Mutations in a nanobody directed at a hemolysin activation protein

A tryptophan near the C-terminus marks the site on the target, a hemolysin activation protein from Enterobacterales, represented here by what may be a single domain. The site is mostly helical and mixes charged with nonpolar side chains. The binder is a 126-residue nanobody, numbered sequentially and not by an antibody scheme. All structures here are models, and every effect on binding is computed from them, not measured.

Target sequence: MKTKQQWLFQLRKCGTLATLETVAERIEKRLTAEERPTFWLATDHRRAEITMKKLYDTVPANVWRYVK

Starting nanobody: EVQLQASGGGLVQAGGSLRLSCAASGRTSIIHSSAWFRQAPGKEREFVTAIVWIGGSTSYTDSVKGRFTISRDNAKNTVYLEMNSLKPEDTAVYYCATGRLAIISALRNEDNYNYWGQGTQVTVSS

In silico complex, binder last:
């Protein structure tokens, strides 16, 4: 079972929101219900990074208002 | 594309109960969270409650805690709002919203939701 950070490093290969959504949807289909919450948090983190054009160790709380 | 249909509103006396439904159709596989917002006449739309679709984490605005319950039926792609002990100040149009974000800190902000229903009127008389 991968950690959030392991998923995030994999998702950092995606450079656009369109690519991220396509890749994330494909990965999610093969995950168990136990694995999905951690994967969703990593996908959210990467979505924030692509939106803000910046890498984060921890996404600042005020960034989330800009992420869809 | 996701379409949302909100229903279940109506007129009820103070102390009464209503159950709202928000049915999602279309590409529902991309939905990770849902929320209810409400807007009373002359006021800005405000957060009521949210739920993450897997794991079931919830968040409630303080004024509805203990009275309102959000839930999800996994098989029906439908989110419910059970409203009990209703007060006249709960009178509003209730909107459901869904989005891709599952991070709890984002769930209270209306700008983080991708799709919105048309709303259903709840009127609580004294």

That tryptophan is target W64, which lies with target L41, D44 and V67 against the nanobody's CDR3. A second tryptophan, target W40, meets all three CDRs, and target E25 and E28 face CDR1. Mutations are always in the nanobody. Each design is made from and compared with the current lead, initially the starting sequence.

Design 1. R100N replaces a CDR3 arginine that forms a salt bridge with target E21 and lies against target R47. Predicted binding is much weaker, and the starting sequence remains the lead. The complex cannot be modelled with confidence, so new contacts cannot be assigned. Asparagine is plausibly too short to reach either former partner.

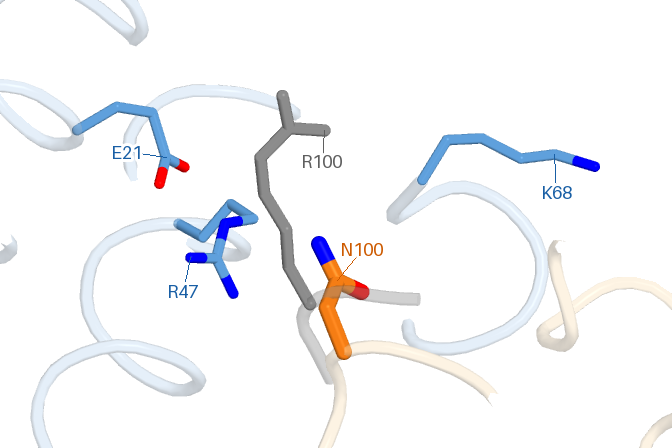
R100N with target E21, R47 and K68; in the close-ups the old side chain is gray, the new one orange and the target's residues blue. Here and below, any dashes link polar atoms that lie close in one sampled model; a bond that most other predictions lack is treated as absent in the text.

Design 2. I103Q and D111E both fall in CDR3. I103 touches target L41 and W64 and hydrogen-bonds through its backbone to target D44, while D111 only grazes target R65 and K68. The design ranks better and becomes the current lead. Q103 keeps the backbone bond and rests against D44 and W64, E111 stays peripheral, and nanobody W53 gains contact with target W40. Glutamine may suit this partly polar surface, but the two mutations cannot be separated.

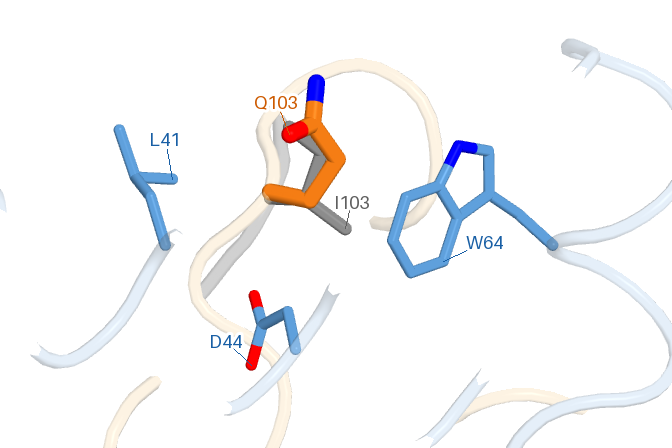
I103Q with target L41, D44 and W64.

Design 3. N112S shortens a CDR3 residue that hydrogen-bonds to the backbone of target W64 and V67. Predicted affinity increases, and the mutation is carried forward. S112 keeps only the bond to W64, and nanobody W53 loses its contact with target W40. The contacts do not explain the gain.

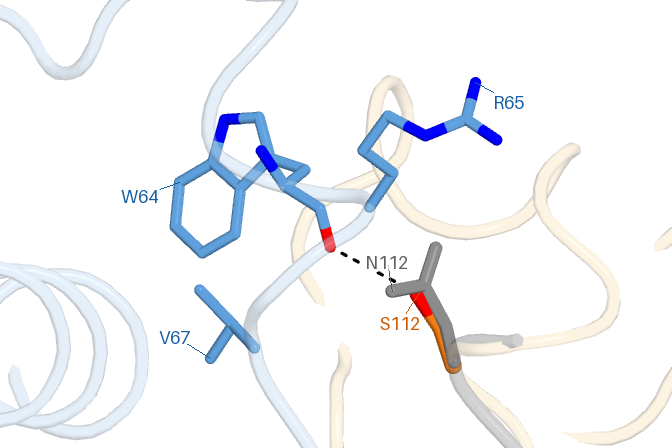
N112S with target W64, R65 and V67.

Design 4. H32K changes a CDR1 histidine that hydrogen-bonds to target E28 and W40 and also lies against the W40 ring. The modelled interaction gets weaker, so the lead is unchanged. K32 forms a salt bridge with E28 and still touches W40, but no longer hydrogen-bonds to it. In this background, the new charge pair apparently does not repay what histidine provided.

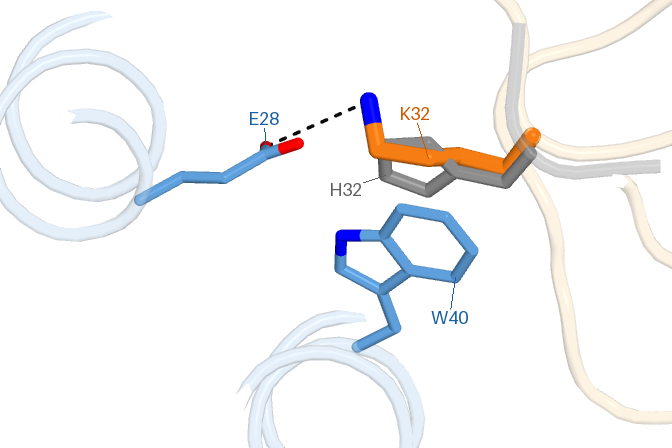
H32K with target E28 and W40.

Design 5. L101P alters the CDR3 leucine that sits against target D44 and V67. The result is a large predicted loss, and the mutation is dropped. P101 scarcely reaches D44. Nanobody R100 leaves target R47 and S112 loses its bond to target W64, although S105 and N109 make new contacts with that tryptophan. Proline probably both removes leucine's reach and constrains the loop.

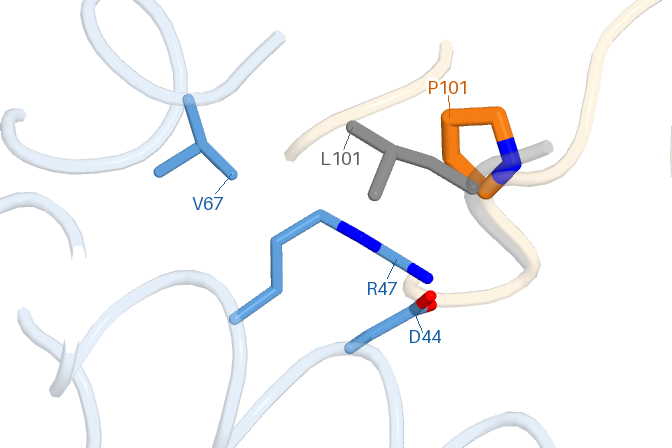
L101P with target D44, R47 and V67.

Design 6. L101V is paired with N109D, also in CDR3. L101 contacts target D44 and V67, and N109 lies against target R65. This design ranks far worse and is set aside. V101 only brushes the leucine's partners, D109 touches R65 without forming a salt bridge, and nanobody S112 loses its bond to target W64. Valine may be too short to fill the space, though N109D could contribute.

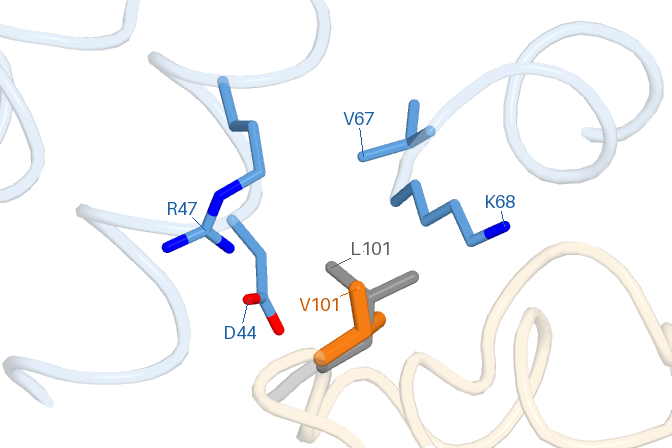
L101V with target D44, R47, V67 and K68.

Design 7. S29E changes a CDR1 serine at the fringe of target E28, and L101R replaces the leucine against target D44 and V67. Predicted affinity decreases sharply, and neither mutation is kept. E29 finds no lasting partner. R101 forms a salt bridge with D44, touches target W64 and hydrogen-bonds to the backbone of target V67 and K68, but its charge lies close to target R47. Meanwhile, nanobody Q103 loses D44 and nanobody R27 loses its salt bridge with target E25. The new contacts seem to displace established ones, and E29 may be unwelcome beside the target's glutamates.

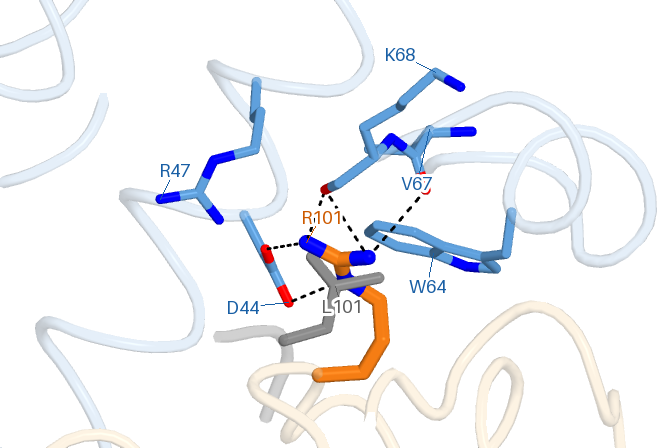
L101R with target D44, R47, W64, V67 and K68.

Design 8. S105L replaces a CDR3 serine that hydrogen-bonds to target W64. Predicted binding is about the same, and the lead stands. L105 makes only glancing contact with W64, and nanobody S112 loses its bond to that residue's backbone. The serine's hydrogen bond thus appears dispensable, while leucine adds little packing.

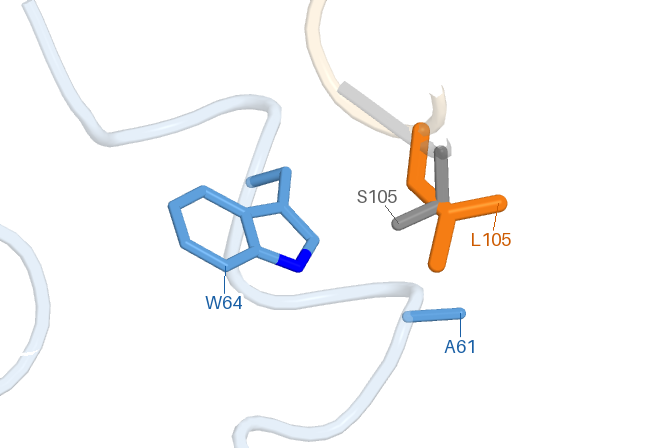
S105L with target A61 and W64.

Design 9. H32R, R100L and S112A are made together. H32 bonds to target E28 and W40, and S112 to the backbone of target W64. R100 pairs with target E21 and lies against target R47 and K68, close to the like charge of R47. The modelled interaction gets much weaker, and all three are discarded. R32 pairs with E28 and touches W40, but L100 only grazes target D44, A112 has no stable contact, and nanobody R27 loses target E25. The lost CDR3 contacts are a likely cause, though no single mutation can be blamed.

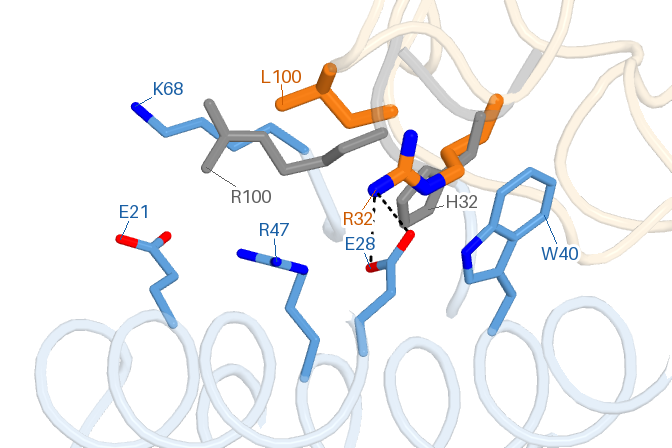
H32R and R100L with target E21, E28, W40, R47 and K68.

Design 10. H32L, V52I and N109Q alter one residue in each CDR. H32 bonds to target E28 and W40, V52 rests on W40, and N109 touches target R65. A large predicted loss follows, leaving the lead as it is. No reliable binding geometry emerges. Leucine cannot offer E28 a polar partner and isoleucine might crowd W40, but both explanations are conjecture.

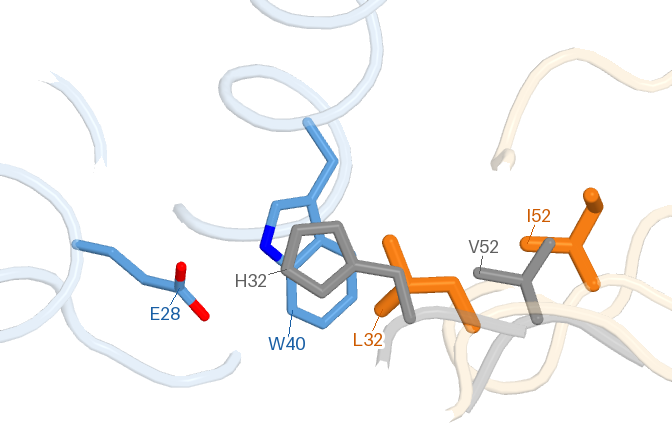
H32L and V52I with target E28 and W40.

Design 11. S105I and N109W replace two polar CDR3 residues, the serine bonded to target W64 and the asparagine against target R65. Predicted binding is stronger, and this design becomes the current lead. I105 fits against target A61 and W64, while W109 covers W64 and R65. Together they probably bury more of the nonpolar surface of this helix, with neither one's share established.

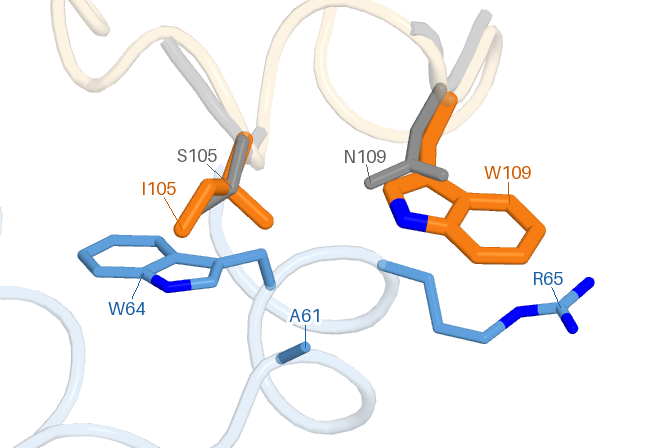
S105I and N109W with target A61, W64 and R65.

Design 12. H32K is combined with R100Y. The histidine bonds to target E28 and W40, and the arginine pairs with target E21 while touching target R47 and K68. The design ranks worse and is not retained. K32 pairs with E28 and lies on W40, and nanobody S112 regains its bond to the backbone of target V67. Y100, however, hardly touches target D44 and R47, so the E21 salt bridge seems to be given up for little return.

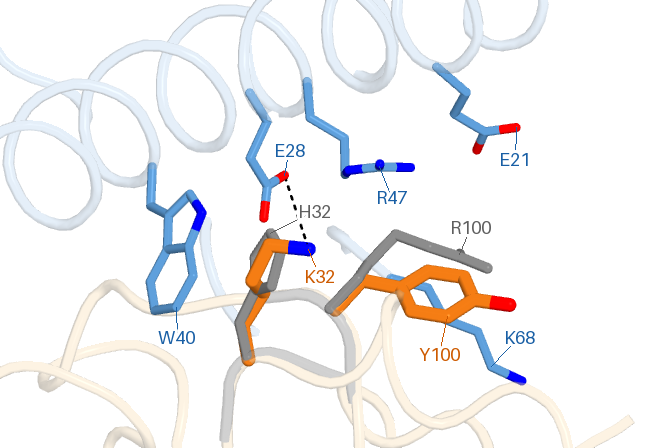
H32K and R100Y with target E21, E28, W40, R47 and K68.

Design 13. A106S adds a hydroxyl to the CDR3 alanine that rests on target W64. Predicted affinity decreases greatly, and alanine stays. S106 holds no steady contact with the target, and nanobody W109 also loses W64. A polar group is probably poorly tolerated so near the indole ring, and it may unsettle the neighboring packing.

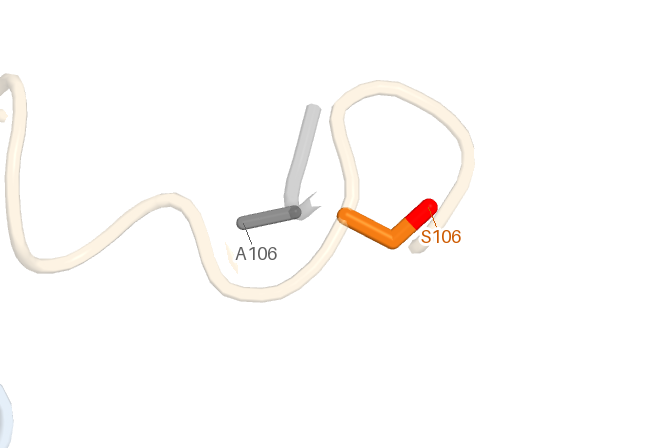
A106S, with the old binder laid onto the new pose and no target residue close enough to be drawn.

Design 14. R100Y, R108I and W109N all lie in CDR3. R100 contacts target E21, R47 and K68, R108 has no regular partner, and W109 covers target W64 and R65. The ranking is essentially unchanged, and the current lead is kept. Y100 now lies against R47, I108 stays out of contact, and N109 touches only R65. Nanobody S112 gains a bond to the backbone of target V67, while nanobody E111 loses a salt bridge it makes with R65 in the lead. Gains and losses may cancel, and the E21 salt bridge appears replaceable.

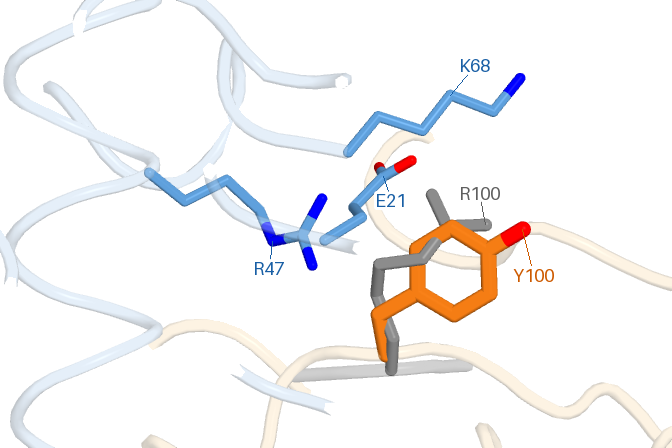
R100Y with target E21, R47 and K68.

Design 15. R27E and I54Y accompany R100Y. R27 in CDR1 pairs with target E25, I54 in CDR2 contacts target R36, P37 and W40, and R100 contacts target E21, R47 and K68. Predicted binding is far weaker, so none is adopted. Y54 keeps the isoleucine's partners and adds target A33, but E27 has no stable contact, Y100 only skims target D44, and nanobody W109 loses target W64. Reversing the charge opposite E25 is a plausible cause, though it is not isolated.

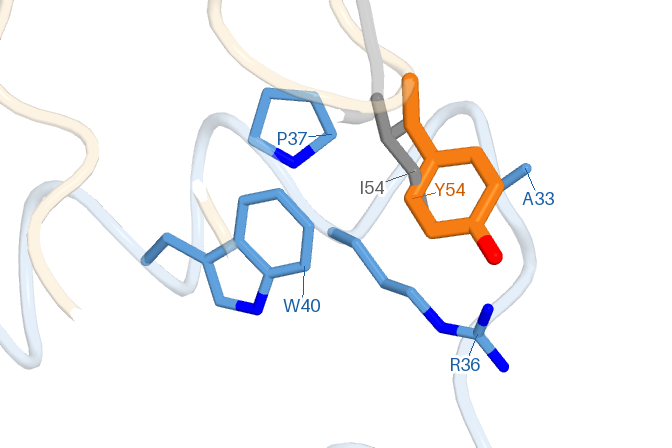
I54Y with target A33, R36, P37 and W40.

Design 16. H32K is paired with R108I, changing the histidine bonded to target E28 and W40 and an arginine with no steady partner. The modelled interaction holds roughly level, and the lead does not change. K32 again pairs with E28 and touches W40, while I108 remains unengaged. Nanobody L101 and S112 gain contacts with target R47 and V67, respectively, whereas nanobody V52 and I54 lose target W40 and P37. These shifts may offset one another.

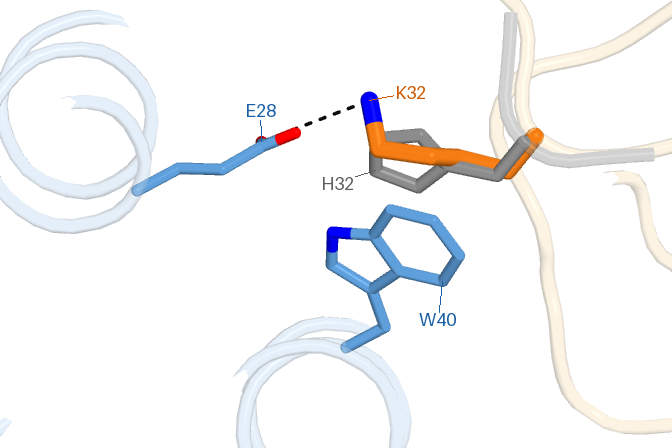
H32K with target E28 and W40.

Design 17. H32K, V52S and R100Y are combined. H32 bonds to target E28 and W40, V52 rests on W40, and R100 contacts target E21, R47 and K68. The outcome is a predicted gain, and the design becomes the current lead. K32 pairs with E28 and touches W40, Y100 lies against R47, and S52 makes no lasting contact. Nanobody W53 takes up contact with W40 as A102 loses it, I54 reaches target L41, and S112 bonds to the backbone of target V67. Only V52S separates this design from design 12, so it accounts for the difference between them. The smaller residue may let CDR2 settle differently around W40, although its effect without K32 and Y100 is untested.

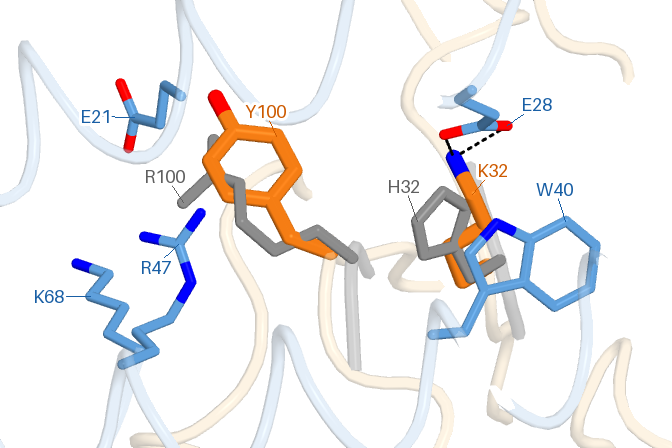
H32K and R100Y with target E21, E28, W40, R47 and K68.

Design 17 is the best overall. It carries H32K, V52S, R100Y, I103Q, S105I, N109W, D111E and N112S, ranks far better than the starting nanobody, and has a confidently modelled interface.

Final nanobody: EVQLQASGGGLVQAGGSLRLSCAASGRTSIIKSSAWFRQAPGKEREFVTAISWIGGSTSYTDSVKGRFTISRDNAKNTVYLEMNSLKPEDTAVYYCATGYLAQIIALRWEESYNYWGQGTQVTVSS

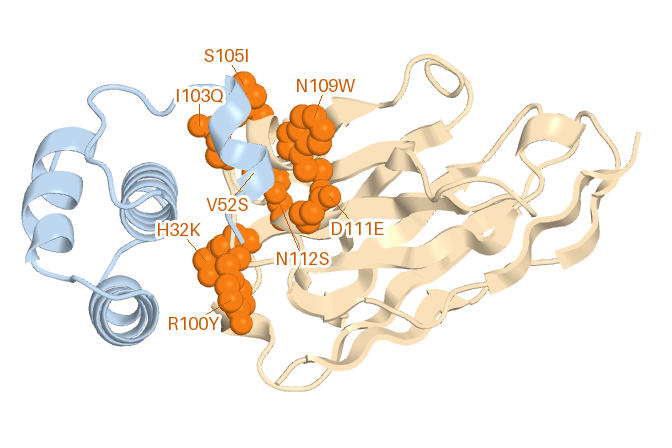
The whole final complex, with the target pale blue, the binder pale orange and the side chains that differ from the start as orange spheres.

The predictions favor a binder that covers both target tryptophans. Around target W64, they favor leucine at nanobody position 101, which also meets target D44 and V67, and a small nonpolar alanine at 106. Isoleucine at 105 and tryptophan at 109 are favored as a pair, covering target A61, W64 and R65. The backbone of nanobody A102 and Q103 hydrogen-bonds to target D44, and serine at 112 suits the backbone of target W64 and V67. Around target W40, nanobody W53 and I54 supply the packing, with a small serine at 52 preferred when K32 and Y100 are present.

The target's acidic E25 and E28 are matched by arginine at nanobody position 27 and a hydrogen-bond donor at 32, either histidine or, depending on the other mutations, lysine. Position 100 appears to need a large side chain that lies against target R47, whether arginine or a well-seated tyrosine. The predictions disfavor proline at 101, serine at 106 and asparagine at 100. Valine or arginine at 101 and glutamate at 27 or 29 are also suspect, though seen only in combinations. A new salt bridge does not by itself ensure stronger predicted binding, especially when established contacts are lost with it.